Fitting a helical minibinder to a DsbD domain

How can rigid helices grip a surface made largely of loops and strands? The target, a protein-disulfide reductase DsbD domain-containing protein from an unclassified Paraflavitalea, offers proline rings, cysteines, exposed backbone and scattered charges. A binder must cover the nonpolar parts while supplying partners for the polar groups it takes away from water. All structures and outcomes here are computed rather than measured.

Target sequence: MRSYFLLLLVTIGFSTLQAQDKAVNWTANARKIDNKTYEVRIVAEIGNNWHLYSQNAGPDMPAPTVISFNRNPLVLVNGKPKEVGKLITKKEAALDAVVNYYEQRVEFVQVVKLKGKVKTNFTGKVEYTVCNNTRCLPPADYDFTVNIGG

Starting binder, 71 residues: DKEKKIEKAIKKLKEMFQEYLNYARELRRRRASRNDDDDEEDRRIERVARELRRFYRMFEKIKKKLKKAAA

Backbone model:
Amino acid sequence: MRSYFLLLLVTIGFSTLQAQDKAVNWTANARKIDNKTYEVRIVAEIGNNWHLYSQNAGPDMPAPTVISFNRNPLVLVNGKPKEVGKLITKKEAALDAVVNYYEQRVEFVQVVKLKGKVKTNFTGKVEYTVCNNTRCLPPADYDFTVNIGG
Amino acid sequence: DKEKKIEKAIKKLKEMFQEYLNYARELRRRRASRNDDDDEEDRRIERVARELRRFYRMFEKIKKKLKKAAA
């Protein structure tokens, strides 16, 4: 009879712990900035004690954030996203490397132009790695869709 | 203290490398099971291969540093 009580307590604890372990939460949105020009904003909310590497993680550092956009013949994309956030640059002497990363929050901002008076979506992928002081999670993807036009 | 900090940093780098290696193997496995053209996935596989080469270079630098300190 005491065994059933202990099993119930373990189950409850496990569920609560999983709900609080998210290292990064992604969102994306778009806003019109002129007649055919849209600003796409991809936002990372980074969990406490986690960090996310810059698109330029460092000259010798592997695993930068990579943002790619799916082909859409109605949409012109020029250049790479700008990073808006508090960039942290650290020299890691043990690795003989310079590391560029973010904590708490970073935004990746891409300006795009729409060809003509149409309503379409703009889609892409963020490939990223997050680490804390002791470990890194496996590389992961965030697939985004935003609507532009109309 | 100093030795423990270096050991900790190297261990983290090894774990990061293992995660990337697993990721690279999975990408290649999924691509090999397909018989189509996918330029985006091919570019992704090539980029991940370049990242693995960066890991190897970093480990080589660390080995040279440790060999120099031992001499």

Each trial makes substitutions in the binder and compares the result with the reference, the best design so far. We begin with the starting binder as the reference.

1. The binder's M16, on helix 1, lies against target Y53 and C136, while R47, on helix 2, touches target V66 and forms a salt bridge with E127. How would you characterise the impact of M16V+R47Y on the bound state? It is predicted to be greatly destabilised, and no reliable pose emerges. Valine has less reach than methionine and tyrosine lacks arginine's charge, so either could be responsible.

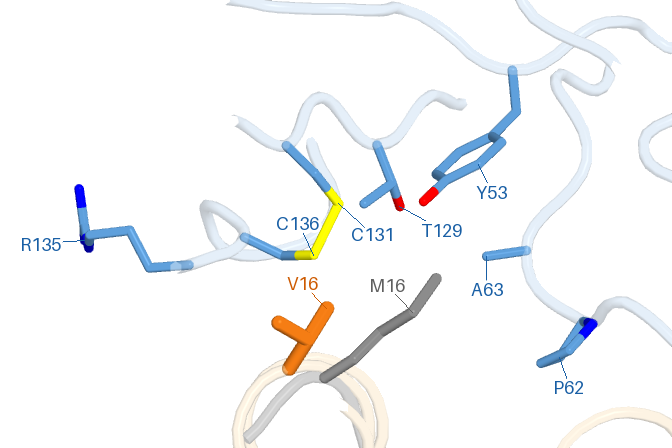
M16V overlaid on the reference pose near target Y53, C131 and C136, with the old side chain gray, the new one orange and target residues blue. Here and below, any dashes link polar atoms that lie close in one sampled model; the text counts only contacts that most of the models share.

2. The binder's I6 rests on target A94, and R47 pairs with target E127. What's the effect of I6M+R47V on binding? Negative, and the predicted loss is large. The binder again has no dependable placement. Removing R47 is common to this trial and the previous one, which casts suspicion on the lost salt bridge without clearing I6M.

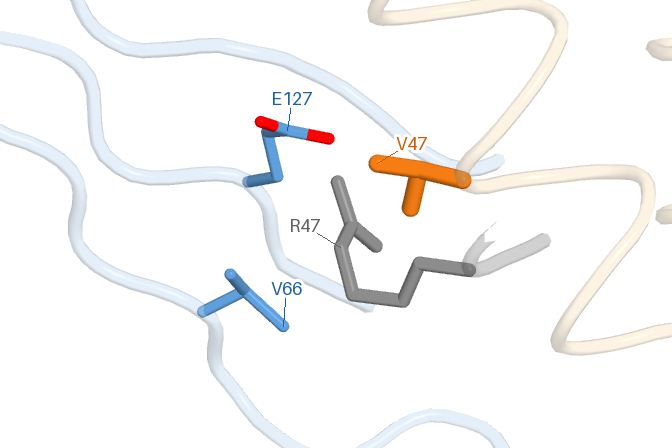
R47V with target V66 and E127.

3. On helix 2, the binder's R43 sits near another positive charge, target R71. Will R43L let the binder engage the target more strongly? No, the prediction is about as strongly. Leucine makes no lasting contact with the target. Any repulsion it relieves is probably small, as might be expected where water can screen the charges.

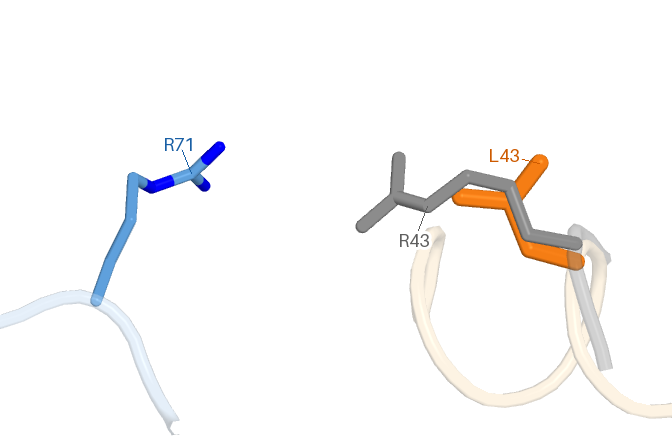
R43L with target R71.

4. The binder's E51, on helix 2, hydrogen-bonds to the backbone of target A63. If we introduced E51F, should we expect the binder to improve? No, expect a steep decline, with no trustworthy pose. Phenylalanine's side chain cannot make that hydrogen bond, and its ring may be too bulky to sit so close to the target's loop.

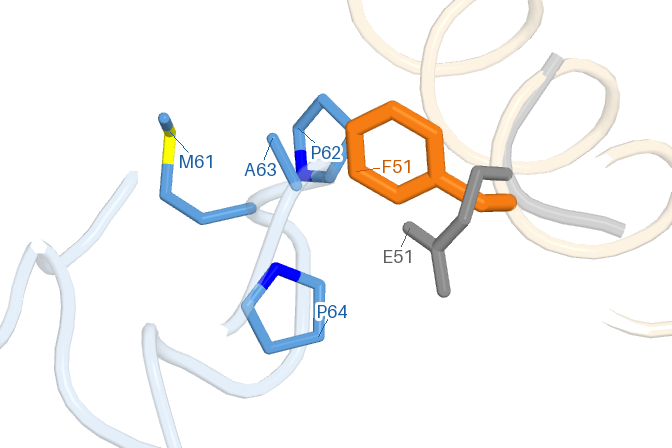
E51F overlaid on the reference pose beside target M61, P62, A63 and P64.

5. The binder's F55 leans on target P62, and R47 contacts target V66 and E127. Is it true that R47M+F55Y would leave binding unaffected? No, predicted binding drops sharply, and the complex cannot be placed with confidence. Methionine approaches arginine's length but has no charge. Every replacement of R47 so far accompanies a large loss, suggesting that its charge matters, though each comes with another substitution, here an added hydroxyl at position 55.

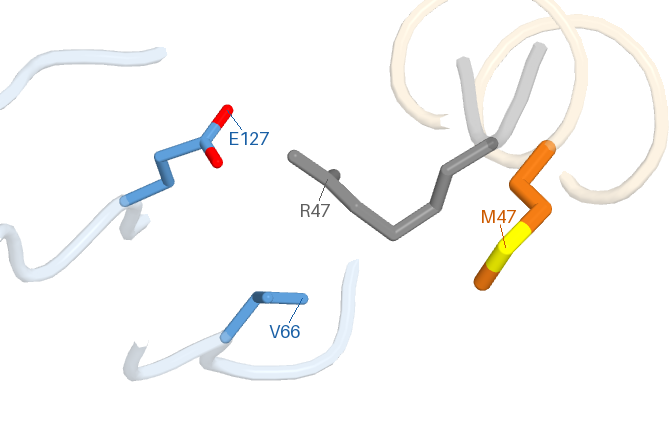
R47M overlaid on the reference pose with target V66 and E127.

6. Return to the binder's R43, the like-charged neighbour of target R71. How would you characterise the impact of R43E on the bound state? The modelled stability is essentially unaltered. Glutamate could attract R71, but it finds no steady partner. Elsewhere, binder Y23 gains a hydrogen bond to target D141 without evident benefit. With positive, neutral and negative side chains faring alike, position 43 seems peripheral.

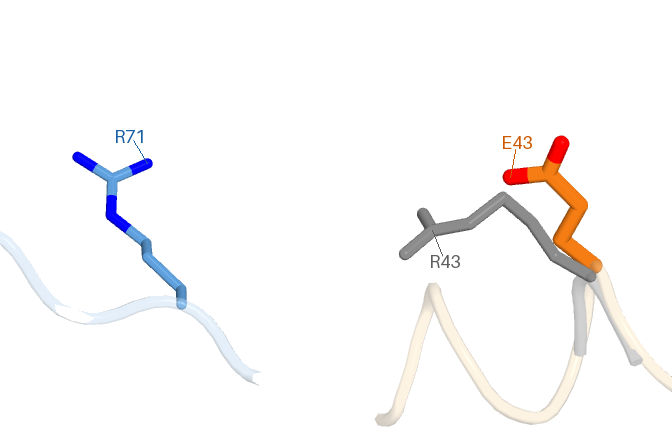
R43E with target R71.

7. The binder's K12, on helix 1, lies along target C131, T134 and C136 and hydrogen-bonds to the backbone of N132. What's the effect of K12W on predicted binding? Neutral. Tryptophan preserves those contacts and also reaches target M61 and L95. Keeping the grip on the cysteine loop may explain why it is tolerated, but the additional contacts bring no clear gain.

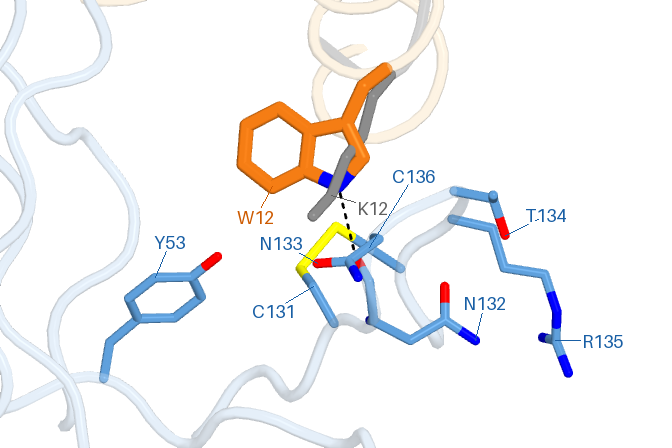
K12W with target Y53 and the loop from C131 to C136.

8. On helix 2, the binder's R44 forms salt bridges with target E127 and D141 while lying against the like-charged K125. Binder E51 bonds to the target's backbone at A63. Will R44Y+E51M let the binder engage the target more strongly? No, less strongly, according to the prediction, and the pose is uncertain. Both substitutions remove charged groups that had polar partners, so the loss cannot be assigned to either alone.

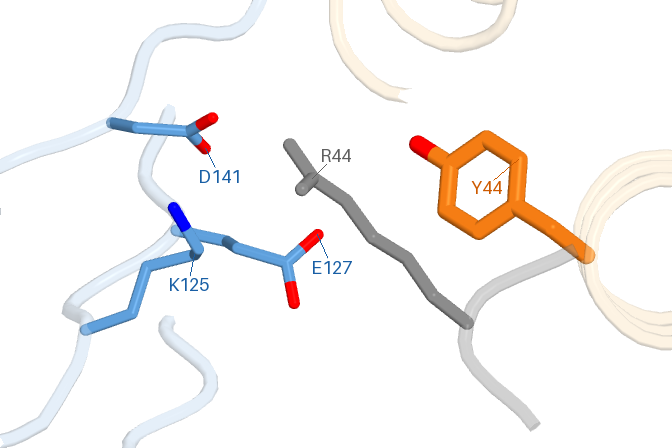
R44Y overlaid on the reference pose with target K125, E127 and D141.

9. The binder's K12 follows the target's cysteine loop, and Y20, further along helix 1, covers target A63 and P139. If we introduced K12N+Y20M, should we expect the binder to improve? No, expect a large decline. No convincing pose results. Asparagine may be too short to lie along the loop, and methionine lacks a flat ring to set against proline, but the trial does not separate these possibilities.

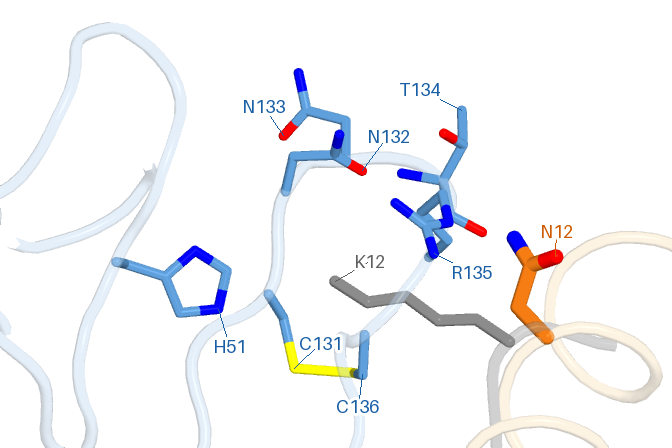
K12N overlaid on the reference pose with target H51 and the loop from C131 to C136.

10. The binder's E51 bonds to the backbone of target A63. Further along helix 2, K61 forms a salt bridge with target D60 and touches D96, hydrogen-bonding to its backbone. Is it true that E51N+K61R would leave binding unaffected? No, predicted binding rises. N51 rests on target P62 and bonds to its backbone, while R61 keeps the D96 backbone bond and forms salt bridges with both D60 and D96. A neutral amide plausibly suits the loop backbone, and arginine's broad charged tip can span neighbouring acids. Neither earns the credit alone, and both enter the reference.

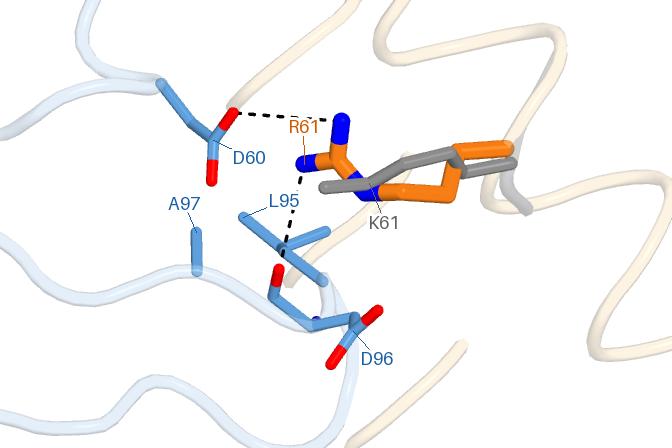
K61R with target D60, L95, D96 and A97.

11. In this reference, binder R43 has no persistent target contact, while R44 still lies beside target K125 and pairs with E127 and D141. How would you characterise the impact of R43G+R44M on the bound state? It is computed to be strongly destabilised. Neither new residue holds on to the target, and binder Y20 loses target A63. The missing salt bridges are a likely cause, although glycine could also loosen the helix.

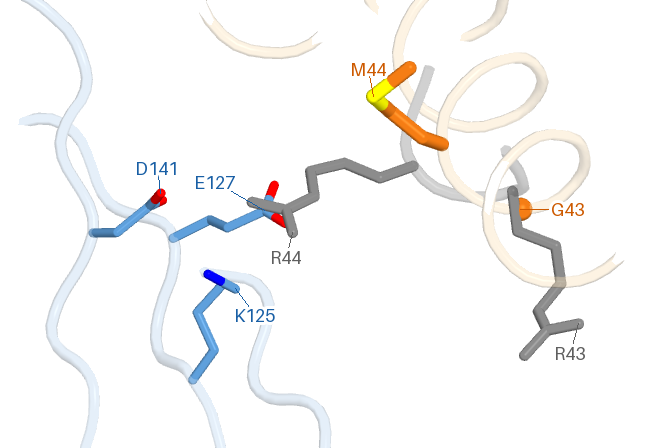
R43G+R44M with target K125, E127 and D141.

12. The binder's E19, on helix 1, sits against target P138. What's the effect of E19N on predicted binding? Positive. Asparagine keeps that contact and adds a hydrogen bond to the backbone of target C136. Nearby, binder E15 now touches target R135 and also bonds to the C136 backbone. An amide can donate a hydrogen bond where a carboxylate cannot, which may help the helix settle against this loop. E19N joins the reference.

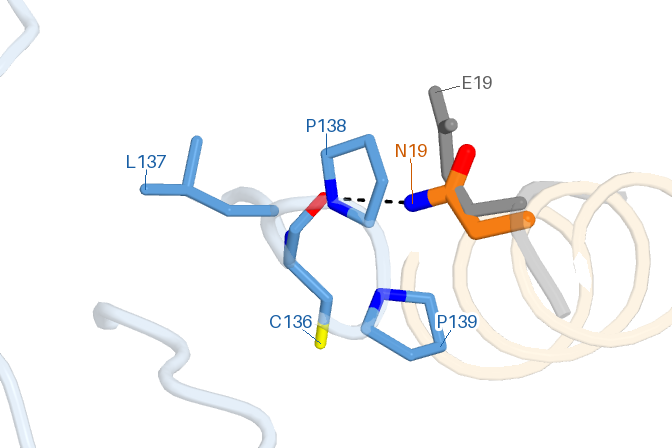
E19N with target C136, L137, P138 and P139.

13. The binder's Y23, on helix 1, hydrogen-bonds to target E127 and rests on P139. Will Y23H let the binder engage the target more strongly? No, it is modelled to engage about as strongly. Histidine keeps a ring against P139 but gives up the bond to E127. That bond appears dispensable, perhaps because the binder's arginines already attend to the glutamate. The reference keeps tyrosine.

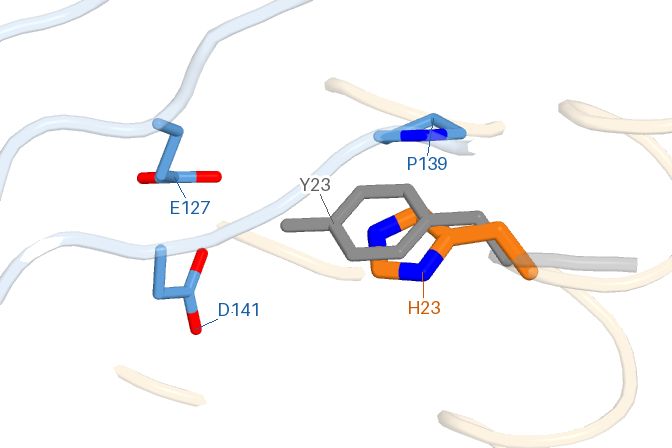
Y23H with target E127, P139 and D141.

14. Consider again the binder's R44, beside target K125 and paired with E127 and D141. If we introduced R44M alone, should we expect the binder to improve? No, expect a severe decline. Methionine touches K125, but the salt bridges vanish, and binder Y23 loses its bond to E127. A new salt bridge from binder R57 to target D60 does not compensate. This isolates position 44, where attraction to the acids apparently outweighs repulsion from the lysine, and shows that a large predicted loss needs no help from R43G.

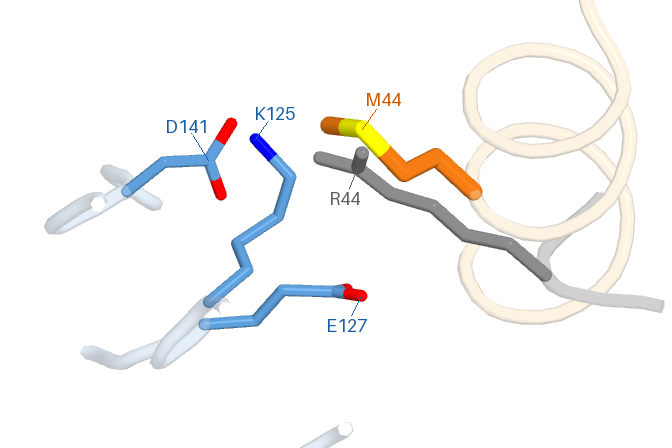
R44M with target K125, E127 and D141.

15. The binder's M58, on helix 2, now only grazes target D60, L95 and A97. Is it true that M58L would leave binding unaffected? No, binding is predicted to rise. Leucine merely brushes D60 and L95, while binder K12 picks up target N133. These contacts do not really explain the gain, though leucine's lower flexibility and good fit to a helix might contribute. M58L is carried into the reference.

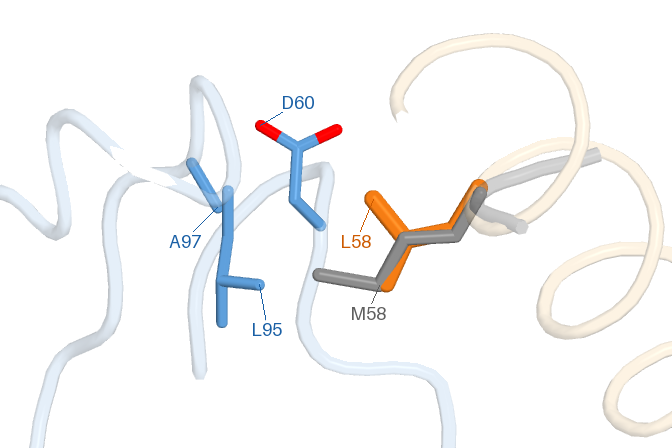
M58L with target D60, L95 and A97.

16. With L58 in place, binder Y23 still bonds to target E127 and covers P139. How would you characterise the impact of Y23H on the bound state now? It is predicted to be practically unaltered. Histidine again retains only P139. Elsewhere, binder L58 settles against target D60 and P62 while binder L13 loses target L95. The repeat suggests that either ring serves here, and the reference stays as it is.

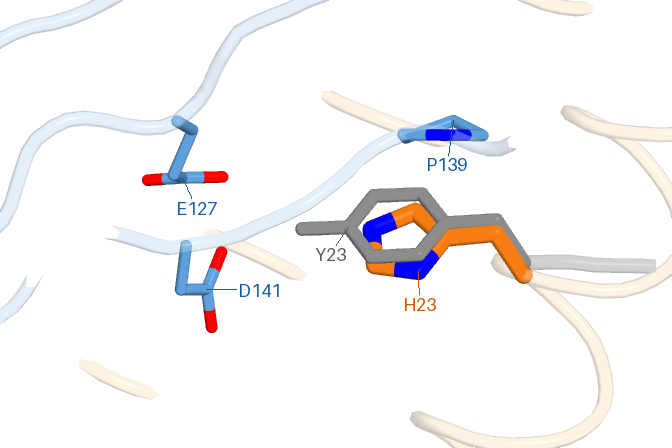
Y23H with target E127, P139 and D141.

17. The binder's K12 now touches target C131 and N133 through C136 and bonds to the N132 backbone, while Y23 contacts target E127 and P139. What's the effect of K12F+Y23H on binding? Negative, by a wide predicted margin. H23 keeps P139. F12 still lies on the loop but loses N133 and the N132 bond, and binder E15 loses its bond to target C136. Since Y23H alone changes little on this reference, K12F is the likely cause, at least in this pairing. Bulk seems a poor explanation, because tryptophan is tolerated in the starting binder. The lost hydrogen bond, which both lysine and tryptophan make, fits better.

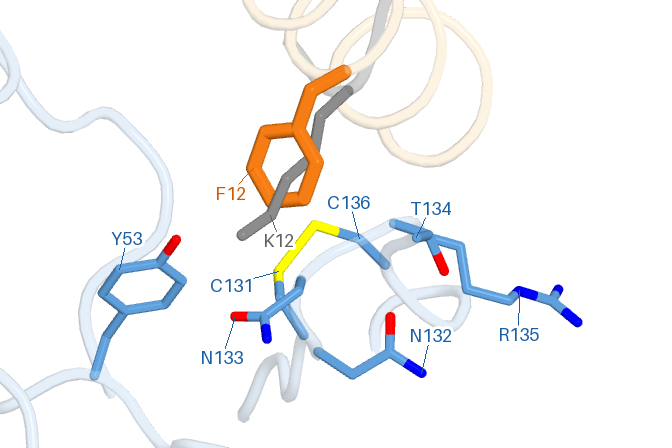
K12F with target Y53 and the loop from C131 to C136.

The best design overall comes from trial 15 and carries E19N+E51N+M58L+K61R. It is predicted to bind far better than the starting binder, with a confidently modelled interface.

Final binder: DKEKKIEKAIKKLKEMFQNYLNYARELRRRRASRNDDDDEEDRRIERVARNLRRFYRLFERIKKKLKKAAA

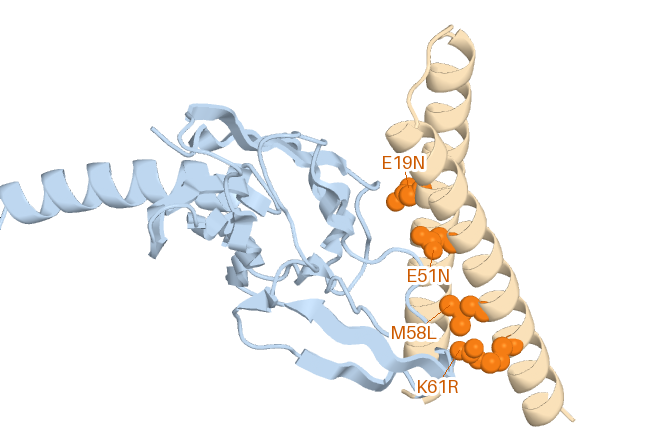
The final complex, with the target pale blue, the binder pale orange and side chains that differ from the start as orange spheres.

So what does this target want? The predictions favor positive charge facing its acids. The clearest case is binder R44 at target E127 and D141. R47 at E127 and R61 at D60 and D96 follow the same pattern, though their evidence comes from paired substitutions.

Along the target's loops, the predictions favor side chains that can hydrogen-bond to backbone: asparagine at binder position 19, probably asparagine at 51, and a long donor such as lysine or tryptophan at 12. Leucine is preferred to methionine at 58. Binder M16, Y20 and F55 cover the target's Y53 and prolines and are sensible to keep, although none is tested alone. Position 23 accepts tyrosine or histidine, and 43 tolerates either charge or leucine.

The predictions argue against uncharged replacements for the interface arginines at 44 and 47, a bulky nonpolar ring at 51, and probably phenylalanine at 12. At these positions, nonpolar contact appears to be a poor exchange for a well-placed polar partner.